# Fitting a minibinder to a Roadblock/LAMTOR2 domain

The starting design is a 66-residue minibinder that lays a strand and a helix against the target, a Roadblock/LAMTOR2 domain-containing protein from Endopterygota.

Target sequence: MTDDVKRFFHNIRKRVAGLNCIIITDRDGVPLMKVGDDKSLGMIMKPSFHTTFTMATEQSNKLGLGRNRNIISIYTGYQVVQMNKLPLLVTFIGTESCNIGHILALDQQIEMVLDEVKVAVTET

Starting binder: MRKRFRLRLTFESPNGISEVELEVDDDGEVEIYLYIDPDDPEAIERVKRTLRRLYERIKPNFEELQ

Structure prediction before any mutation:
């Protein structure tokens, strides 16, 4: 099961143009799974990187616009998508040319795959 | 002029379309785009204020990547 999930995300990383890595964390930024081989992975393993986006999701949920689904940050040389699949957070990191629209189009497929993992995360 | 930073939030909405975007250009000027369905001017200002606050909170993470 875990191998099937990792294979799924490995295939996404290969299919999406410009996508360097995918990281799956819990609400606190604890890494559960990562795919990709990029030196930038060390910088995104900082807890503050992920907890900032958890806070951003929580603040966004209070706006009266419905449940936050994605936070997309585009900066010189980098694009980051944080997809809200709580209790899991999925972070996609790609180049300036990364096809964000392709990532967003995979939302339902990602949701279905992660439903199996969510049970494991909620167990203490 | 290129946009130096873009922050976009998307939402699960009954309408199927809700997103807001904040853009900062190379001069540091901020533009905010709202693709939402609020009637309330106070709600619109709350969204704009929150976007600016979130940008300031998120920006340092990306400056560390440089």
């Amino acid at each position: 099961m875990t191998d099937d999930v990792k294979r799924f995300f490995h295939n996404i990383r290969k299919r999406v143009a410009g996508l360097n890595c995918i990281i799956i964390t819990d609400r606190d930024g604890v890494p559960l799974m990562k795919v990709g081989d990029d030196k930038s992975l060390g910088m995104i393993m900082k807890p503050s990187f992920h907890t900032t986006f958890t806070m951003a999701t929580e603040q966004s949920n209070k706006l009266g616009l419905g449940r936050n689904r994605n936070i997309i940050s585009i900066y010189t040389g980098y694009q980051v998508v944080q997809m809200n699949k709580l209790p899991l957070l999925v972070t996609f990191i790609g180049t300036e040319s990364c096809n964000i629209g392709h990532i967003l189009a995979l939302d339902q497929q990602i949701e279905m795959v992660l439903d199996e993992v969510k049970v494991a995360v909620t167990e203490t | 002029m290129r946009k130096r930073f873009r922050l976009r939030l998307t939402f699960e909405s009954p309408n199927g379309i809700s997103e807001v975007e904040l853009e900062v250009d190379d001069d540091g000027e901020v533009e905010i785009y709202l693709y939402i369905d609020p009637d309330d001017p106070e709600a619109i200002e709350r969204v704009k204020r929150t976007l600016r606050r979130l940008y300031e909170r998120i920006k340092p993470n990306f400056e560390e990547l440089q």

The binder's first strand pairs with the target's strand from Arg67 to Ile74. Its helix runs across the target's Phe49, Met55, Gln59 and Leu63 and ends near the target's Tyr75. All structures here are modeled, so every effect on binding is a prediction, not a measurement.

Each design edits the current lead, initially the starting binder, and is compared with it.

## Design 1

Problem: What happens on changing phenylalanine 62 to valine in the binder's helix?

Solution: Predicted binding is improved, making this the current lead. Phe62 contacts the target's Phe53, Ser73, Tyr75 and Val80, while valine keeps only Tyr75. Binder Ile58 moves from target Phe53 to Thr52 and Met55, so the smaller side chain may let the helix settle differently.

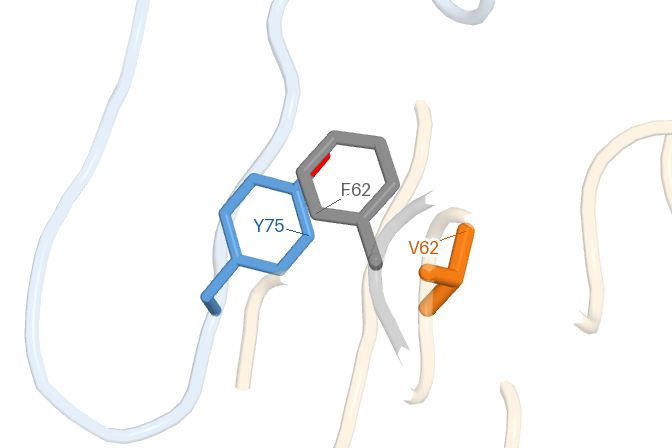
Phenylalanine 62 to valine beside target Tyr75, with the old side chain gray, the new one orange and target residues blue. Dashes in these pictures mark polar contacts in a single prediction; only those that persist from model to model count as bonds in the text.

## Design 2

Problem: How does the binder take arginine 6 to aspartate with leucine 65 to proline?

Solution: The pair is predicted to destabilize the complex severely. Asp6 keeps the strand's backbone hydrogen bond to target Ile74, but Pro65 loses leucine's contacts with target Phe49, Tyr75 and Tyr78, and the pose shifts. Proline may disturb the helix end, though neither edit is tested alone.

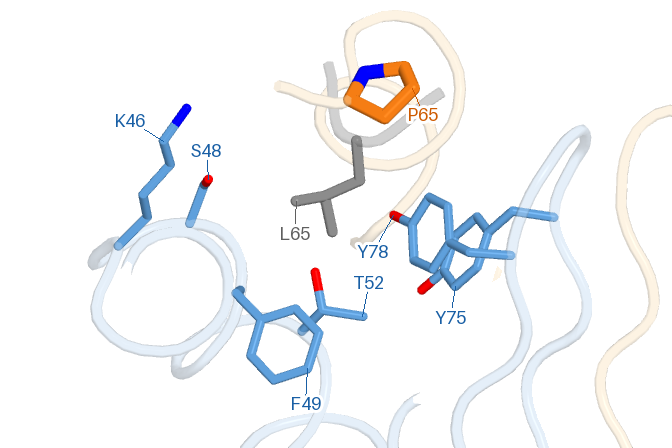
Leucine 65 to proline near target Phe49, Tyr75 and Tyr78.

## Design 3

Problem: What does phenylalanine 5 to tryptophan do in the binder's first strand?

Solution: It scores below the current lead. The larger ring keeps target Tyr75 but loses Ser73, and binder Ile58 returns from target Thr52 and Met55 to Phe53, which may undo the earlier gain.

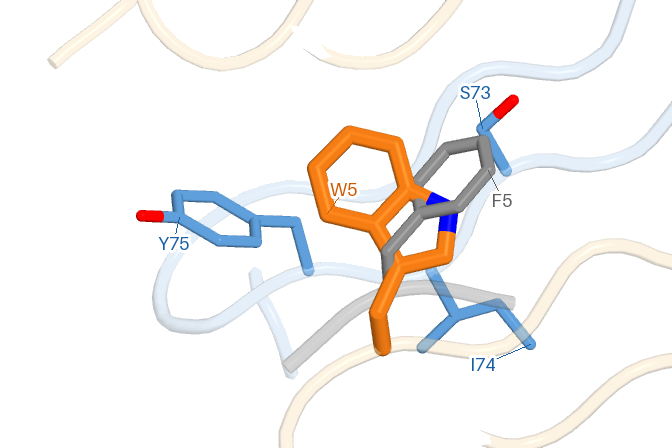
Phenylalanine 5 to tryptophan beside target Ser73, Ile74 and Tyr75.

## Design 4

Problem: What follows from leucine 51 to glutamate with leucine 65 to alanine, both in the binder's helix?

Solution: The calculation strongly disfavors them and finds no reliable pose. Leu51 only grazes target Leu63, so a charge there may upset the binder's own fold. Alanine is probably too short to replace Leu65 against target Phe49 and Tyr75. Either edit could be responsible.

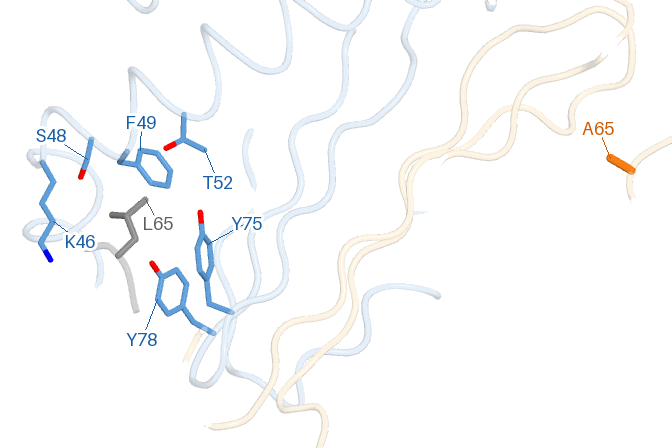
Leucine 65 to alanine, overlaid on the earlier pose near target Phe49, Tyr75 and Tyr78.

## Design 5

Problem: How does leucine 7 to arginine fare in the binder's first strand?

Solution: It is predicted to impair binding greatly, leaving the placement uncertain. Leu7 only brushes the target's Ile71, Ile72 and Ser73, but it probably occupies a sheltered space that cannot accommodate a charge.

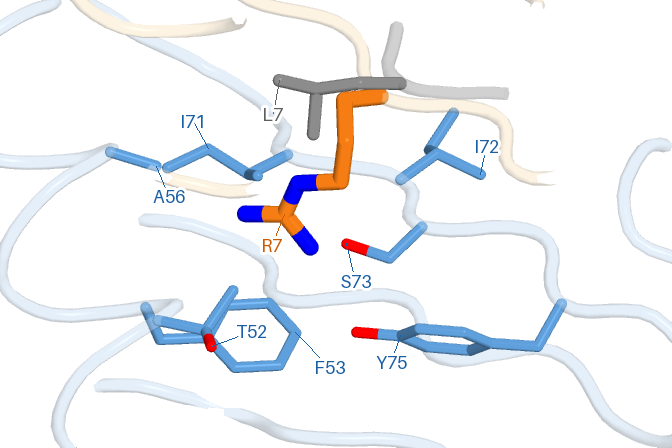
Leucine 7 to arginine, overlaid on the earlier pose near target Ile71, Ile72 and Ser73.

## Design 6

Problem: What about phenylalanine 11 to asparagine, farther along that strand?

Solution: This edit is predicted to stabilize the complex and joins the current lead. Phenylalanine rests against the target's Ser60, Leu63 and Leu65 through Asn68. Asparagine gives up Leu63 but hydrogen-bonds to the side chains of Ser60 and Asn68 and the backbones of Ser60 and Gly66. Its amide apparently satisfies polar groups that a ring only covers.

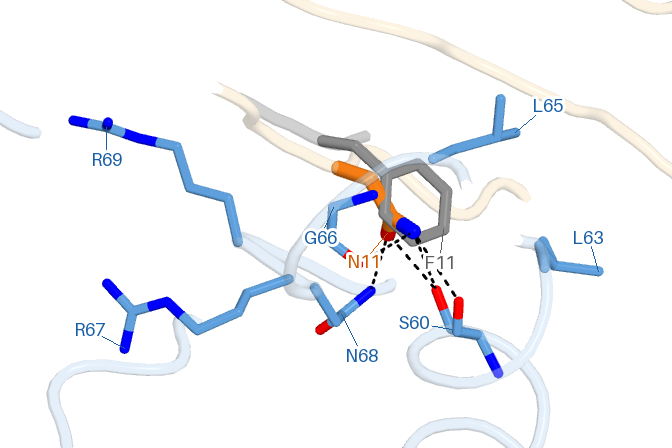
Phenylalanine 11 to asparagine among target Ser60, Gly66 and Asn68.

## Design 7

Problem: What comes of leucine 7 to glutamate with glutamate 12 to threonine?

Solution: Predicted binding is sharply reduced, and no dependable pose emerges. Binder position 7 again receives a charge, while threonine cannot reproduce Glu12's salt bridge to target Arg69. Both changes could contribute.

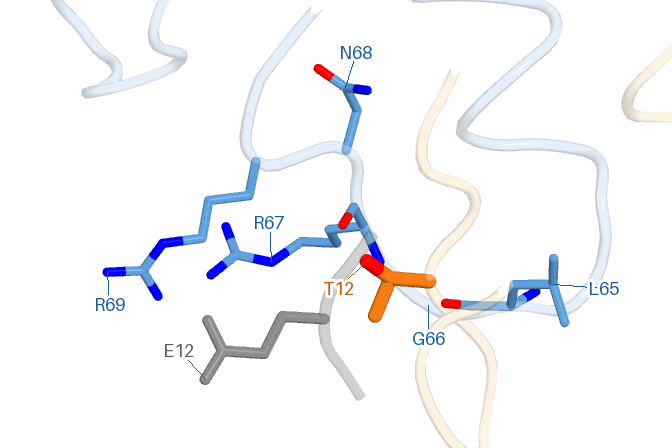
Glutamate 12 to threonine, overlaid on the earlier pose near target Arg67 and Arg69.

## Design 8

Problem: What is the effect of phenylalanine 5 to methionine?

Solution: The design scores far below the current lead. Phenylalanine lies against target Tyr75, which methionine hardly reaches, and binder Leu65 loses target Tyr75 and Tyr78. A flexible chain seems to support this corner less well than a ring.

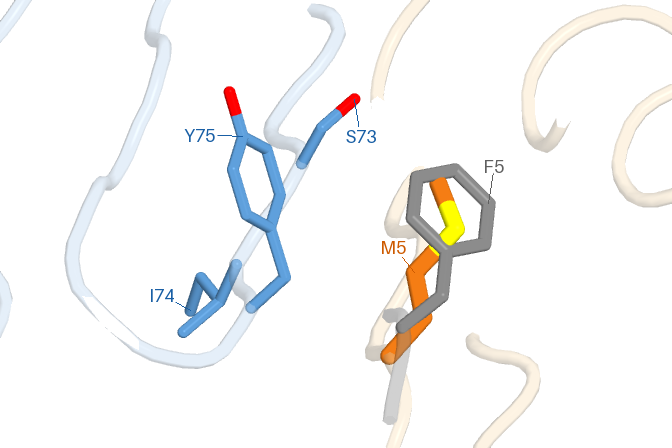
Phenylalanine 5 to methionine beside target Ser73, Ile74 and Tyr75.

## Design 9

Problem: How do leucine 7 to aspartate and leucine 54 to isoleucine work together?

Solution: They are strongly disfavored by the calculation, which cannot place the binder with confidence. Isoleucine could alter how the helix meets target Met55, Ala56 and Gln59. The charge at binder position 7 fits the earlier pattern, though this pair does not isolate it.

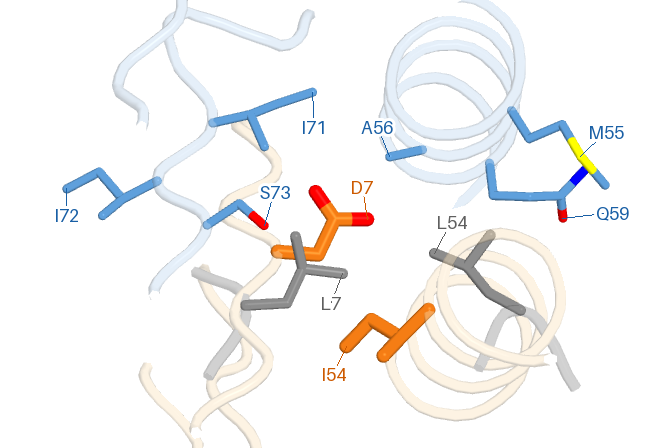
Leucine 54 to isoleucine and leucine 7 to aspartate, overlaid on the earlier pose near target Met55, Ala56 and Ile71.

## Design 10

Problem: What does leucine 54 to phenylalanine do in the binder's helix?

Solution: Predicted binding is essentially unchanged, and Leu54 stays. Both side chains cover target Met55, Ala56 and Gln59, although binder Ile58 now loses target Thr52. This patch seems to accept a larger nonpolar group without rewarding it.

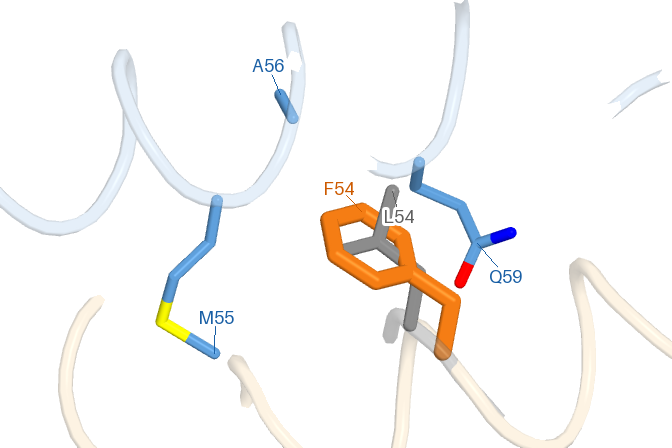
Leucine 54 to phenylalanine against target Met55, Ala56 and Gln59.

## Design 11

Problem: Where does phenylalanine 5 to leucine leave the design?

Solution: The edit is predicted to impair binding. Leucine still touches target Tyr75, but binder Gln66 loses a hydrogen bond to target Thr76. A flat ring may hold the neighboring contacts in place better.

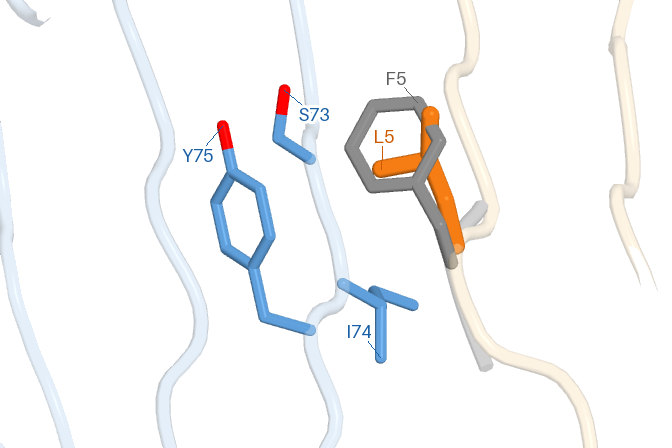
Phenylalanine 5 to leucine beside target Ser73, Ile74 and Tyr75.

## Design 12

Problem: What results from arginine 8 to lysine with glutamate 64 to proline?

Solution: A large destabilization of the complex is predicted. Lys8 preserves the strand's contacts with target Ile72. Pro64 lacks glutamate's hydrogen bond to target Ser48, and binder Leu65 loses target Phe49 and Tyr78. That suggests a distorted helix end, without ruling out a role for lysine.

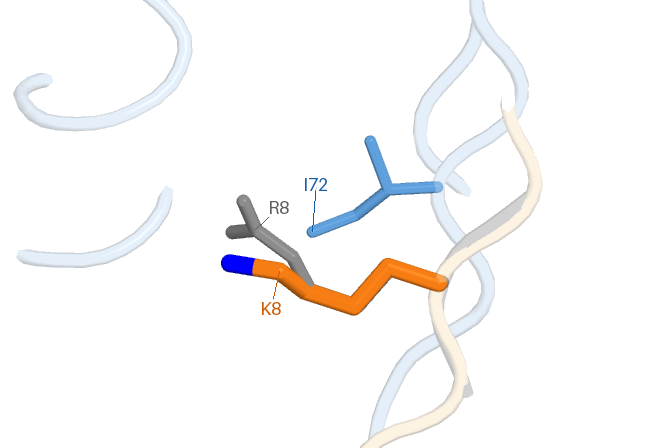
Arginine 8 to lysine beside target Ile72.

## Design 13

Problem: How does the calculation treat asparagine 11 to phenylalanine with arginine 57 to asparagine?

Solution: Predicted binding is reduced. Phe11 gives up the hydrogen bonds to target Ser60, Gly66 and Asn68, and the shorter Asn57 scarcely reaches target Met55, where arginine rests. The result agrees with design 6, but both edits may matter.

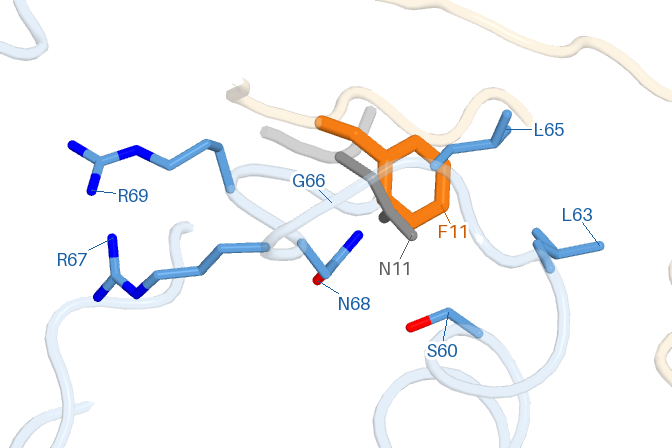
Asparagine 11 to phenylalanine among target Ser60, Gly66 and Asn68.

## Design 14

Problem: What happens when phenylalanine 5 to tryptophan accompanies asparagine 61 to aspartate?

Solution: The pair is predicted to improve binding, and both edits enter the current lead. Trp5 keeps target Tyr75 and adds a hydrogen bond to Ser73. In the helix, Asn61 merely touches target Ser48, whereas Asp61 hydrogen-bonds to it, replacing the bond from binder Glu64, and also reaches target Thr51. Tryptophan alone is disfavored in design 3, but that binder also lacks Asn11, so the credit cannot be assigned.

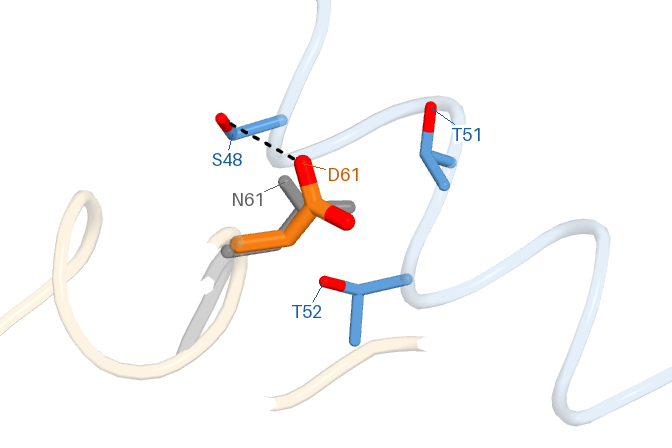
Asparagine 61 to aspartate near target Ser48, Thr51 and Thr52.

## Design 15

Problem: What do threonine 10 to isoleucine and threonine 50 to isoleucine change?

Solution: The design scores about level with the current lead and is set aside. Ile10 keeps the strand pairing but trades a hydrogen bond to target Asn70 for packing against Asn70, Ile72 and Leu104. Ile50 adds target Lys62 to Gln59 and Leu63. Gains and losses may cancel.

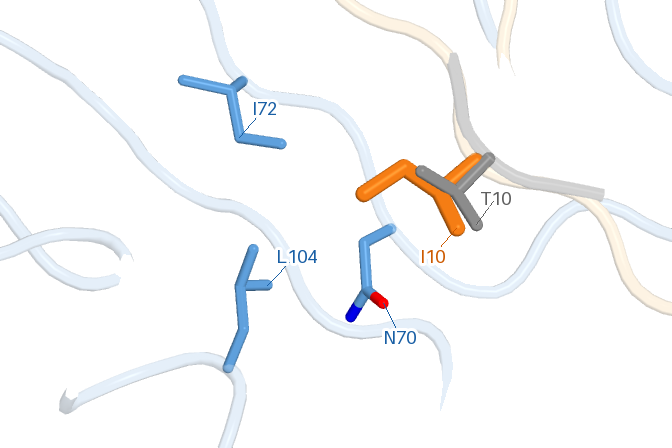
Threonine 10 to isoleucine near target Asn70, Ile72 and Leu104.

## Design 16

Problem: How does proline 38 to valine play out in a binder loop?

Solution: Predicted binding barely moves, so proline remains. Proline skims target Gly64 and Leu65, and valine skims only Leu65, suggesting that this position lies at the fringe of the interface.

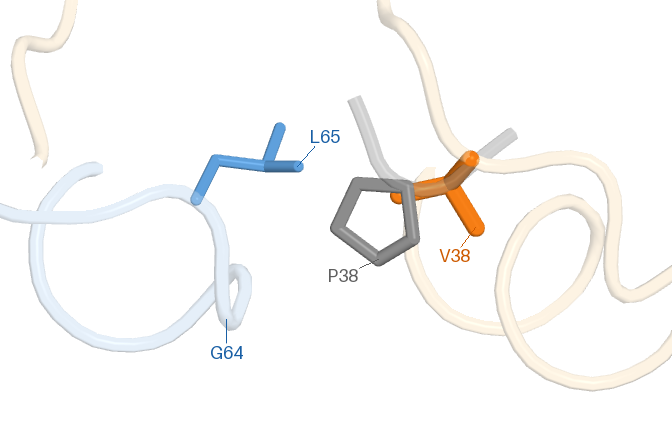
Proline 38 to valine near target Gly64 and Leu65.

## Design 17

Problem: What is the result of valine 47 to isoleucine in the binder's helix?

Solution: The calculation has no clear preference, and valine is kept. Isoleucine retains target Leu63 and also reaches target Leu65, but the added nonpolar contact apparently counts for little.

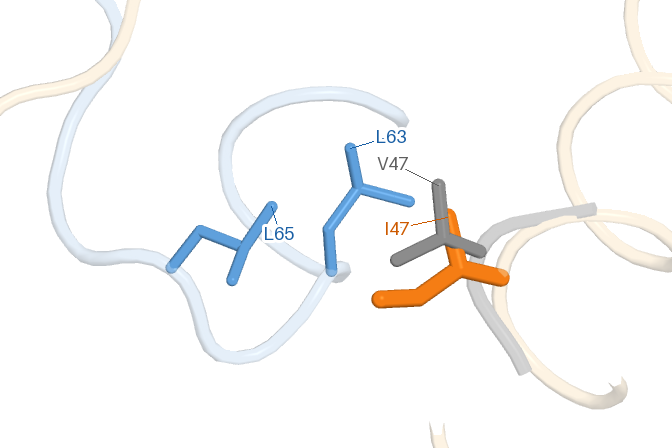
Valine 47 to isoleucine against target Leu63 and Leu65.

## Design 18

Problem: What follows from isoleucine 58 to arginine in that helix?

Solution: Predicted binding is greatly reduced. Isoleucine sits against target Thr52 and Met55, while arginine finds no lasting partner and the binder takes a different pose. A long, charged side chain probably cannot fit this largely nonpolar spot.

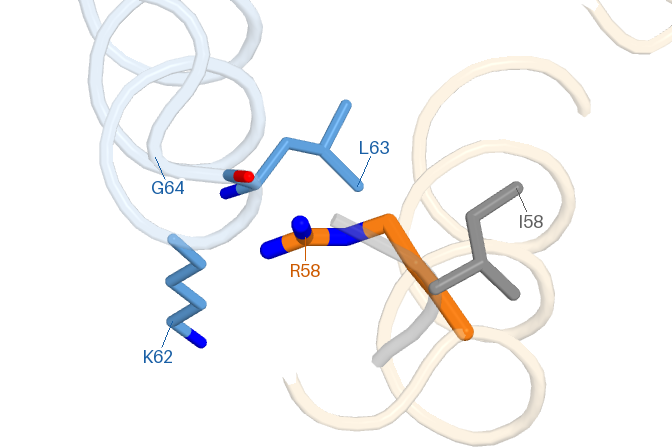
Isoleucine 58 to arginine, with the old binder overlaid on the new pose near target Lys62, Leu63 and Gly64.

## Design 19

Problem: How does serine 18 to asparagine fare in the binder's second strand?

Solution: Predicted binding is about the same, so serine stays. Both residues touch target Leu65, and asparagine adds a hydrogen bond to its backbone. That bond may simply replace one with water.

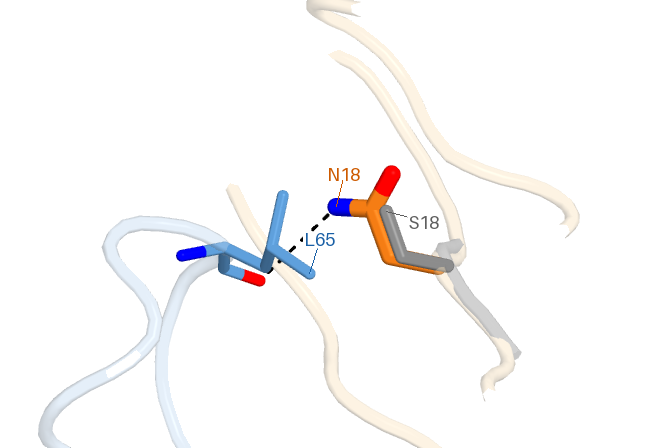
Serine 18 to asparagine beside target Leu65.

## What this target wants

The best binder overall is design 14, which carries Trp5, Asn11, Asp61 and Val62. It scores far above the start, and its interface is modeled with confidence.

Final binder: MRKRWRLRLTNESPNGISEVELEVDDDGEVEIYLYIDPDDPEAIERVKRTLRRLYERIKPDVEELQ

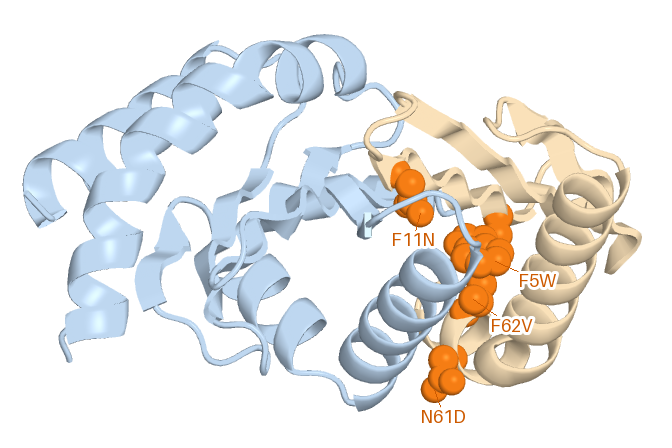
The final complex, with the target pale blue, the binder pale orange and side chains that differ from the start as orange spheres.

The predictions favor a binder strand paired with target Arg67 to Ile74. Along that strand they favor an aromatic ring at position 5 against target Tyr75, leucine at 7, and asparagine at 11 to hydrogen-bond with target Ser60, Gly66 and Asn68. Binder Glu12 retains its salt bridge to target Arg69.

On the binder's helix, the favored design has nonpolar side chains at 54 and 58 against the target's Met55 patch, valine instead of a bulky ring at 62, and leucine at 65 against target Phe49 and Tyr75. Asp61, facing target Ser48, is favored in combination with Trp5.

The predictions advise against charge at binder positions 7 and 58, methionine or leucine at 5 and, on the evidence of paired edits only, proline at 64 or 65. Extra contacts at the rim bring no clear predicted gain.